Substitutions in a minibinder against an ERAP1-like C-terminal domain-containing protein

The target was the ERAP1-like C-terminal domain-containing protein from Flavobacterium muglaense.

Target sequence: MSGFFGALFLSDKEVKKSFESNFDKIEKQEIRKLMMILSASNIDTLYSKTKVTTEYNDRNWASYFATGNLKYIDNIIANVPYENERTDLSLFLAGASAKWSLCSNAKQDELVKKHLTGLKDKNENIKEILQEDPQYFKNKMVQIIKEQRLKGIWN

Starting binder: MSEEQREFIREAYELAEEASRRMGEAVGEAVRYLIEVFESSKDKESMMRALRLAFRRLRERIRRR

Predicted complex (target, then binder):
Amino acid sequence: MSGFFGALFLSDKEVKKSFESNFDKIEKQEIRKLMMILSASNIDTLYSKTKVTTEYNDRNWASYFATGNLKYIDNIIANVPYENERTDLSLFLAGASAKWSLCSNAKQDELVKKHLTGLKDKNENIKEILQEDPQYFKNKMVQIIKEQRLKGIWN
Amino acid sequence: MSEEQREFIREAYELAEEASRRMGEAVGEAVRYLIEVFESSKDKESMMRALRLAFRRLRERIRRR
Repeated sequence: MSGFFGALFLSDKEVKKSFESNFDKIEKQEIRKLMMILSASNIDTLYSKTKVTTEYNDRNWASYFATGNLKYIDNIIANVPYENERTDLSLFLAGASAKWSLCSNAKQDELVKKHLTGLKDKNENIKEILQEDPQYFKNKMVQIIKEQRLKGIWN
Repeated sequence: MSEEQREFIREAYELAEEASRRMGEAVGEAVRYLIEVFESSKDKESMMRALRLAFRRLRERIRRR
């Protein structure tokens, strides 16, 4: 929710101004306070500190869907290499979910597909993402977790 | 509540379902939260105009997918 509204208000000042003129009319205090905080915040400052988590990926997807801004896709791409992590489960999940979600959205969203296509010659992970389907990445993720659990790692 | 306000609520629920299907549950939840924002407003006409602007932007994003 914060990724969607935070990016919407940052990128579309007409929408932001229209919402702000209505904040004092919201009767429920918890709703009013949340809208005011999201309108006043700069979500891009939060994103400048890269975090290797699935939550960060999901928040950037919401920001992309709210705005169409490709920088939020680039933030997700930056997490892709962590799919190679075999010690820290959280880092692995961030990388694996980044690959899966990029693959899935590239098949459903022309801007995502176009953006990744422009990067494929410079990035082997992106080439793989464009060549495979989402089920391949889901199966790969499940298999890696199973193997690591058999080793007594990622319990 | 006016007929236009009832139509708006219907449109918003439909958009929330489509956003959930096309963009994921987090986007659908965001749209559903905007219905709560609308219902909490003591000037529903003014809030409806603001929300329709946001809905237009979101529909443009969905259509391009």

All structures and binding effects here were computed, and only experiments could confirm them.

In the first step, the L34F+R65Q mutant was predicted to bind less avidly than the starting design, which remained the running best. On binder helix 2, F34 kept the leucine's contacts with target F5 and F19 and also reached M35 and L38. At the binder's C terminus, R65 had made a salt bridge with target D109, hydrogen-bonded to N105 and rested against F65 and Q108; glutamine kept only F65. Losing those polar interactions may have outweighed the extra packing, but neighbouring contacts shifted too, and neither substitution was tried alone.

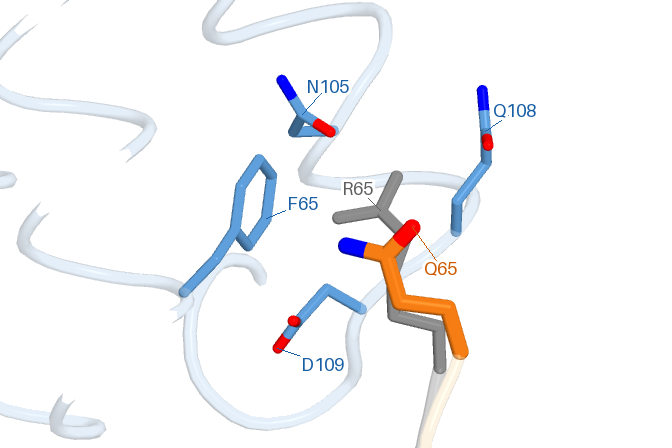
R65Q beside target F65, N105, Q108 and D109, with the old side chain in gray, the new one in orange and target residues in blue. In every panel, a dashed line is a polar contact in that particular model; the discussion ignores those that don't recur across predictions.

For the M23V variant, the computed strength of binding shrank, and methionine stayed. Both side chains touched target F65 from binder helix 1, so no partner was lost. A short, branched valine may simply have covered the ring less well, or suited the helix less.

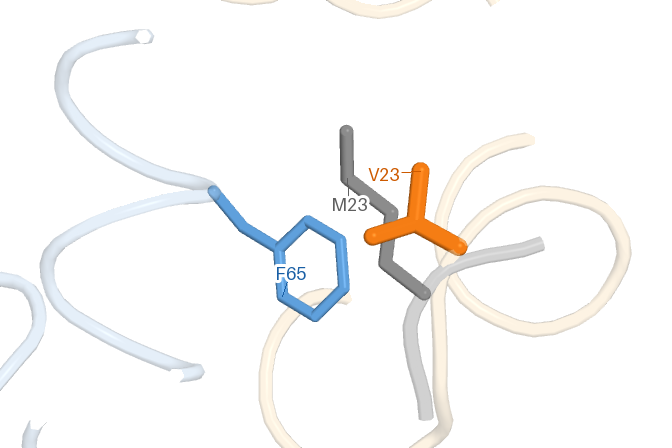
M23V beside target F65.

With V27Y in place, the binder was expected to bind far worse, and the substitution was dropped. V27, on binder helix 2, had sat against target F4 and F65, whereas the tyrosine variant could not be placed reliably on the target. Probably there was too little room for another ring beside those phenylalanines.

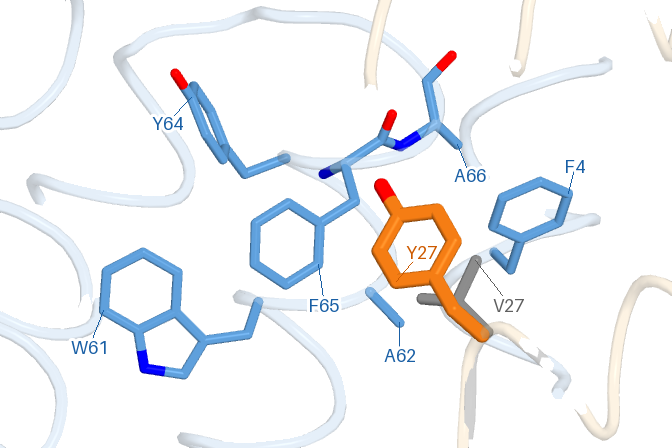
V27Y laid onto the earlier design's pose, with target F4, W61, A62, Y64, F65 and A66.

Next came A26P, which helped predicted binding and entered the running best. Neither alanine nor proline made a lasting contact with the target, so the contacts did not explain the gain. Proline restricts the backbone, and here in binder helix 2 it may have helped to position the neighbouring V27.

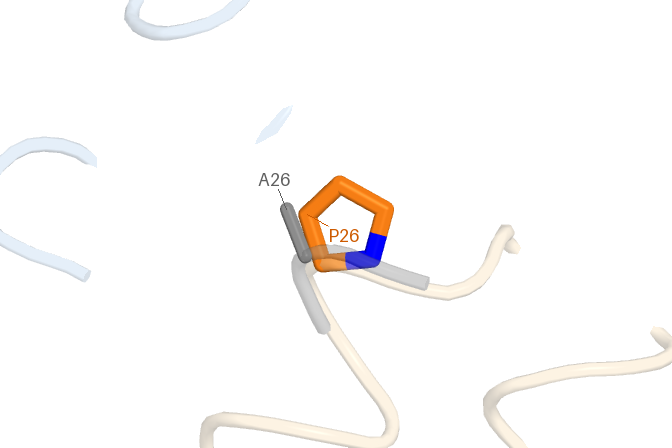
A26P, with no target residue near enough to be drawn.

The S41Q+R61L mutant was modelled as binding far less avidly than the running best and was set aside. In the binder's loop, S41 had only grazed target K25 and I26, while R61 on helix 3 had leaned on target T67 and hydrogen-bonded to its backbone. Leucine's side chain cannot make that bond, which suggested one cause, but the variant gave no dependable model of the complex and either substitution could have been responsible.

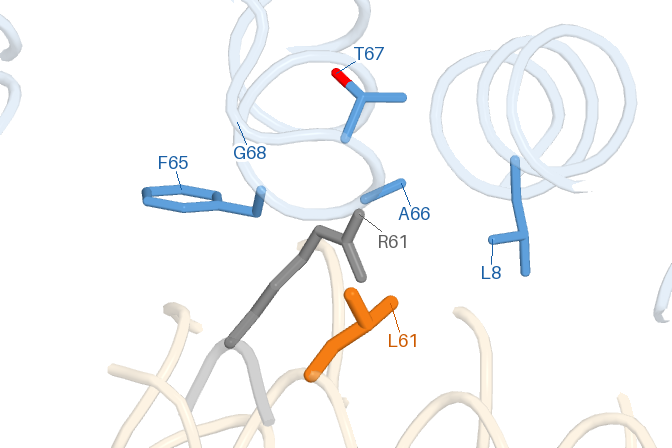
R61L with target L8, F65, A66, T67 and G68.

For the L51I+A54L variant, the predicted strength of binding grew, and both helix 3 substitutions were carried forward. Binder I51 touched target F19, as the leucine had. Binder A54 had also reached only F19, but L54 extended across target F4, F5, L8, V15 and F19. Filling this hydrophobic patch with a larger aliphatic side chain was the likeliest source of the gain, although the step did not separate it from the change at 51.

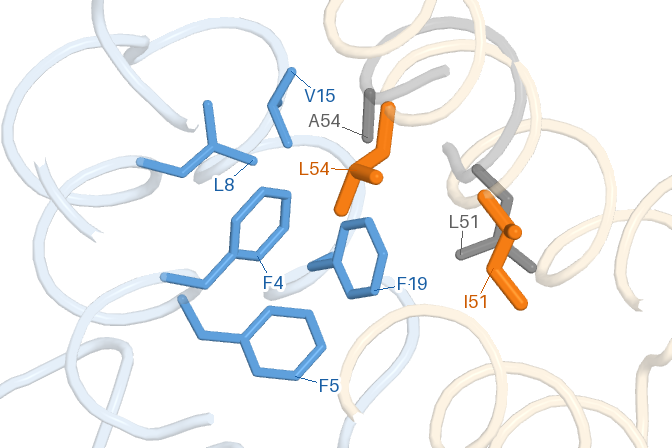
L51I+A54L with target F4, F5, L8, V15 and F19.

With M23I+V27M in place, the binder was computed to bind far worse, and the pair was discarded. The partners were unchanged: binder residue 23 still met target F65, and residue 27 still met F4 and F65. The contacts therefore gave no explanation. A poorer fit was plausible, since a branched residue at 23 and a larger one at 27 had each fared badly before.

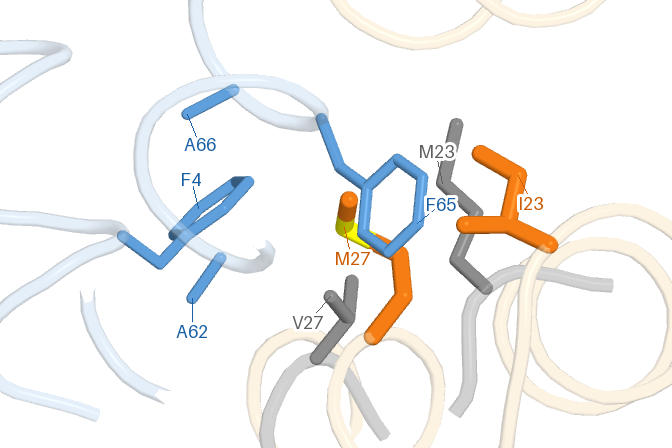
M23I+V27M with target F4, A62, F65 and A66.

The following step, M23R+L54H, hurt predicted binding badly and was not kept. Binder R23 held on to target F65 and added Q108 and D109, with a hydrogen bond to the Q108 backbone. Binder H54 retained target F4, L8 and V15 but let go of F5 and F19, and contacts moved elsewhere too. Putting a polar imidazole into the hydrophobic patch may have cost more than the new bond repaid, though the loss of methionine could also have contributed.

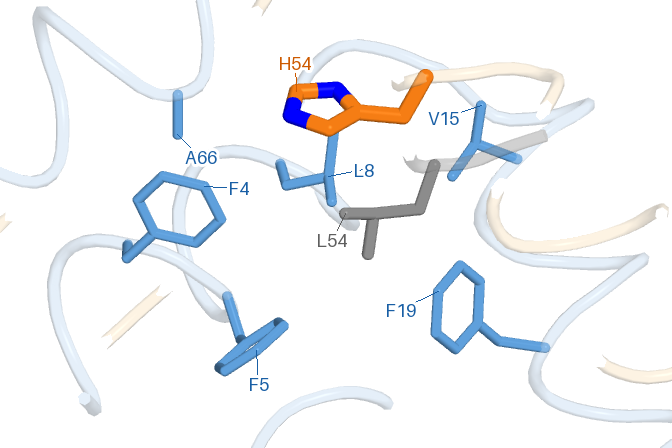
L54H among target F4, F5, L8, V15, F19 and A66.

The S46G mutant was expected to bind about as well as the running best, which kept its serine. On binder helix 3, S46 had hydrogen-bonded to target N22 and K25, while glycine bonded only to N22, through its backbone. The hydroxyl apparently added little.

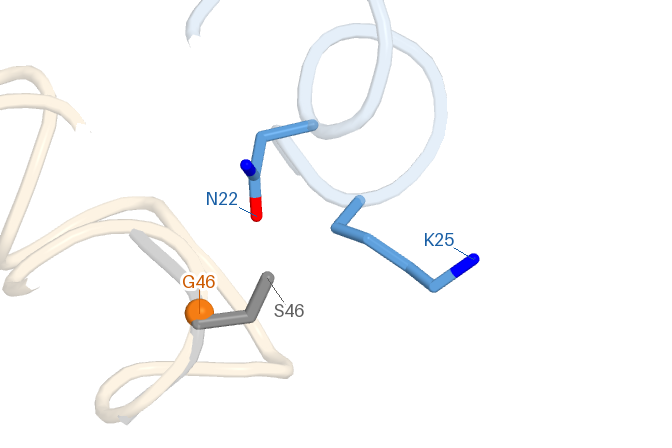
S46G beside target N22 and K25.

For the A30V variant, the modelled strength of binding held roughly steady, and alanine was retained. Valine on binder helix 2 kept target F4 and F5 and picked up M1. Meanwhile, binder Y33 traded target L34 for F5, and binder S46 lost its bond to target K25. The site seemed to accept a slightly larger hydrophobic residue, with gains and losses perhaps cancelling.

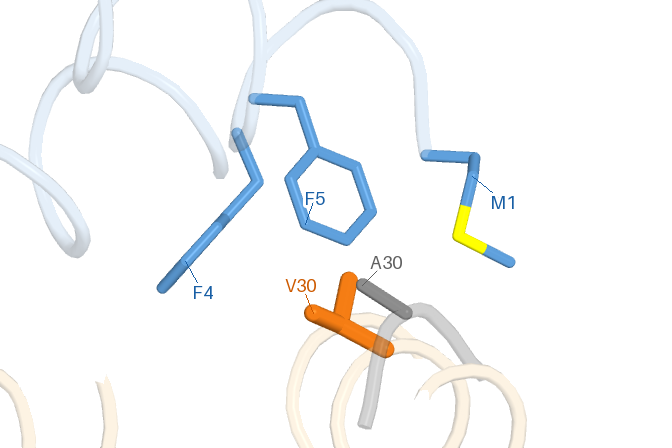
A30V with target M1, F4 and F5.

With R22L in place, the binder was predicted to bind better, and this became the running best. Neither side chain on binder helix 1 engaged the target consistently, leaving no direct explanation at the interface. Leucine might have steadied the binder's own fold next to M23, but that was conjecture.

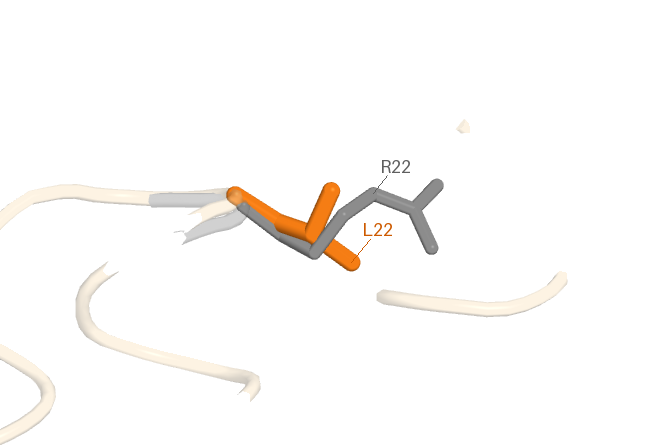
R22L, with no target residue near enough to be drawn.

Then came V37W, which hurt computed binding and was rejected. V37 on binder helix 2 had nestled against target I31 and M35, and tryptophan kept both while reaching F5 and F19. However, binder Y33 lost target I31 and M35, and binder S40 lost a hydrogen bond to the backbone of target E27. The bulky indole seemed to have won its contacts by displacing its neighbours.

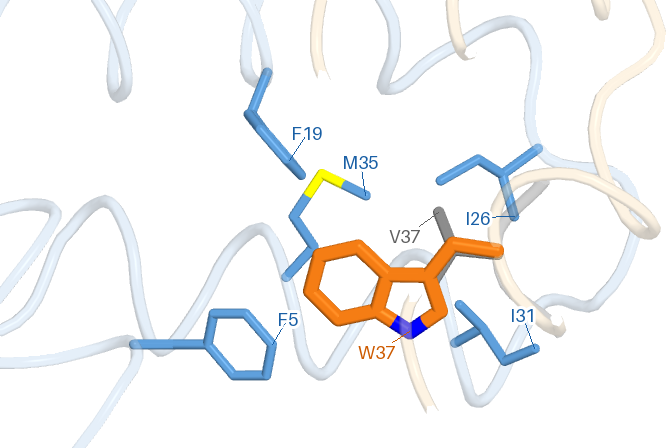
V37W with target F5, F19, I26, I31 and M35.

The R61Y mutant was predicted to bind far less avidly than the running best, so arginine stayed. Binder R61 had lain against target T67, whereas tyrosine merely brushed F65, and binder Y33 also lost target M35. A rigid ring presumably could not follow the path of the long, flexible arginine. Unlike the earlier pair containing R61L, this step isolated position 61 as a sensitive site.

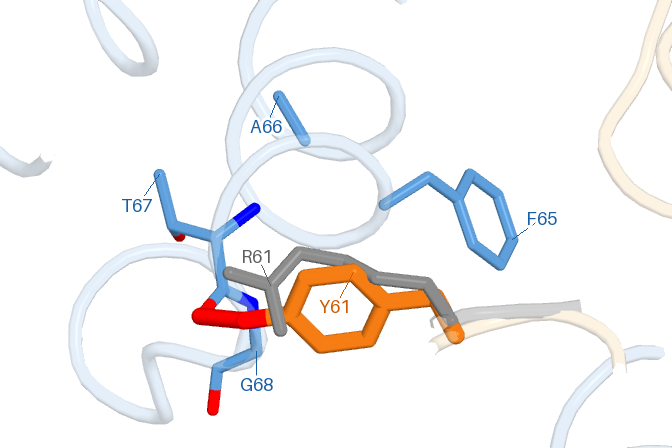
R61Y with target F65, A66, T67 and G68.

For the L53I variant, the expected strength of binding was about the same, and the running best was unchanged. On binder helix 3, leucine had touched target E14 and V15, while isoleucine reached only E14. The lost contact may have mattered little because binder L54 also covered target V15.

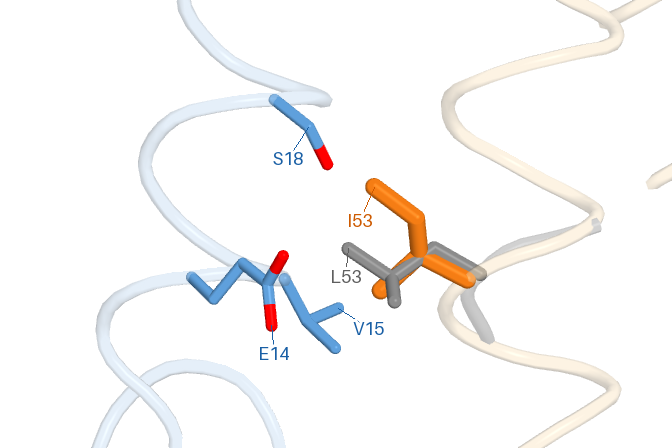
L53I with target E14, V15 and S18.

With Y33F+K42R in place, the binder was modelled as binding much as before, and neither substitution was adopted. Binder F33 kept target M1, I31, L34 and M35 and added F5, suggesting that the ring mattered more than the hydroxyl on this nonpolar surface. In the binder's loop, R42 preserved the lysine's contacts with target K25 and E27 and added a hydrogen bond to the D24 backbone. Together these additions brought no clear benefit.

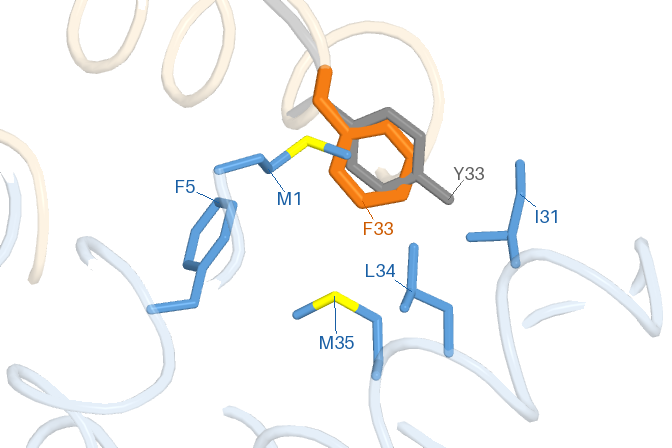
Y33F with target M1, F5, I31, L34 and M35.

The charge reversal K42E made little difference to predicted binding, and lysine was kept. Binder E42 still lay against target K25 and E27 and kept the main-chain hydrogen bond with K25. It did bring a negative charge close to target E27, and binder S46 lost its bond to K25. The position probably worked mostly through its backbone, which would explain its tolerance of either charge.

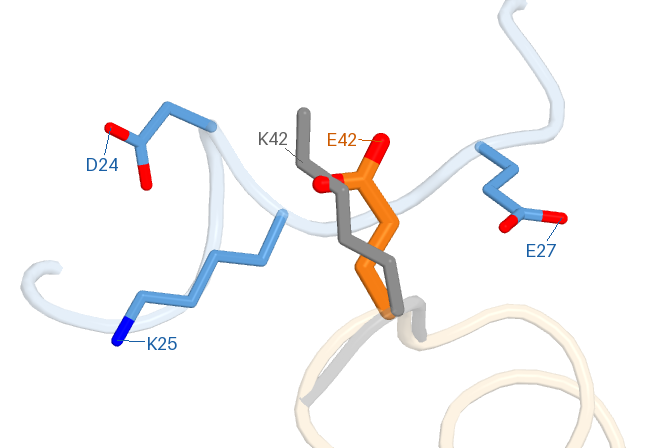
K42E with target D24, K25 and E27.

The S40N mutant was computed to bind about as avidly as the running best and was not carried forward. At the end of binder helix 2, the serine side chain had hydrogen-bonded to the backbone of target E27 and K28. Asparagine lost those bonds but kept the main-chain bond with E27 and the packing against K28. Both it and binder E36 now touched target I31, which may have compensated.

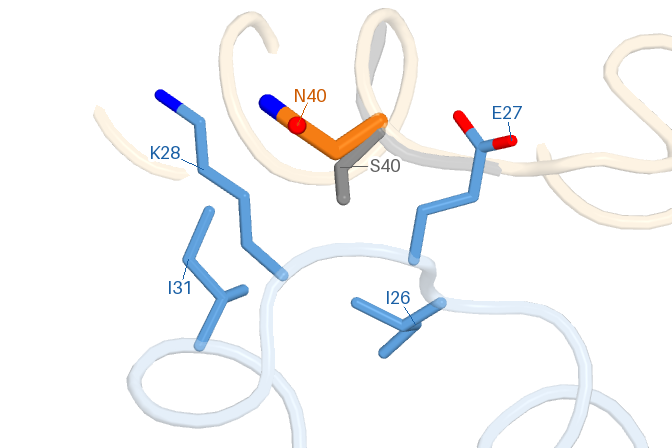
S40N with target I26, E27, K28 and I31.

The best design overall carried R22L+A26P+L51I+A54L. It was predicted to bind far better than the starting design, and its interface was modelled with confidence.

Final binder: MSEEQREFIREAYELAEEASRLMGEPVGEAVRYLIEVFESSKDKESMMRAIRLLFRRLRERIRRR

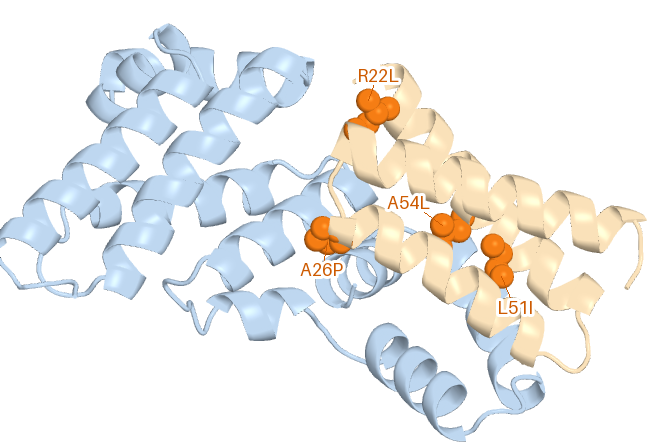
The final complex, with the target in pale blue, the binder in pale orange and the side chains that differ from the start as orange spheres.

Against this target, the predictions favored closely fitted hydrophobic side chains over target F4, F5, F19 and F65. On the binder, that meant methionine at 23, a compact valine at 27, leucine at 34, and leucine at 54 together with isoleucine at 51. An aromatic ring at 33 and valine at 37 covered target I31 and M35. At the rim, the favored design kept R61 against target T67, salt bridges from binder D43, R57 and R65 to target K25, D12/E14 and D109 respectively, and main-chain bonds from binder 40 and 42. Away from direct contact, the predictions preferred binder L22 and P26, while positions 30, 40, 42, 46 and 53 tolerated the alternatives tried without gaining from them. They argued against large aromatics at binder 27, 37 or 61 and valine at 23 and, less certainly because it came in a pair, against a polar residue at 54.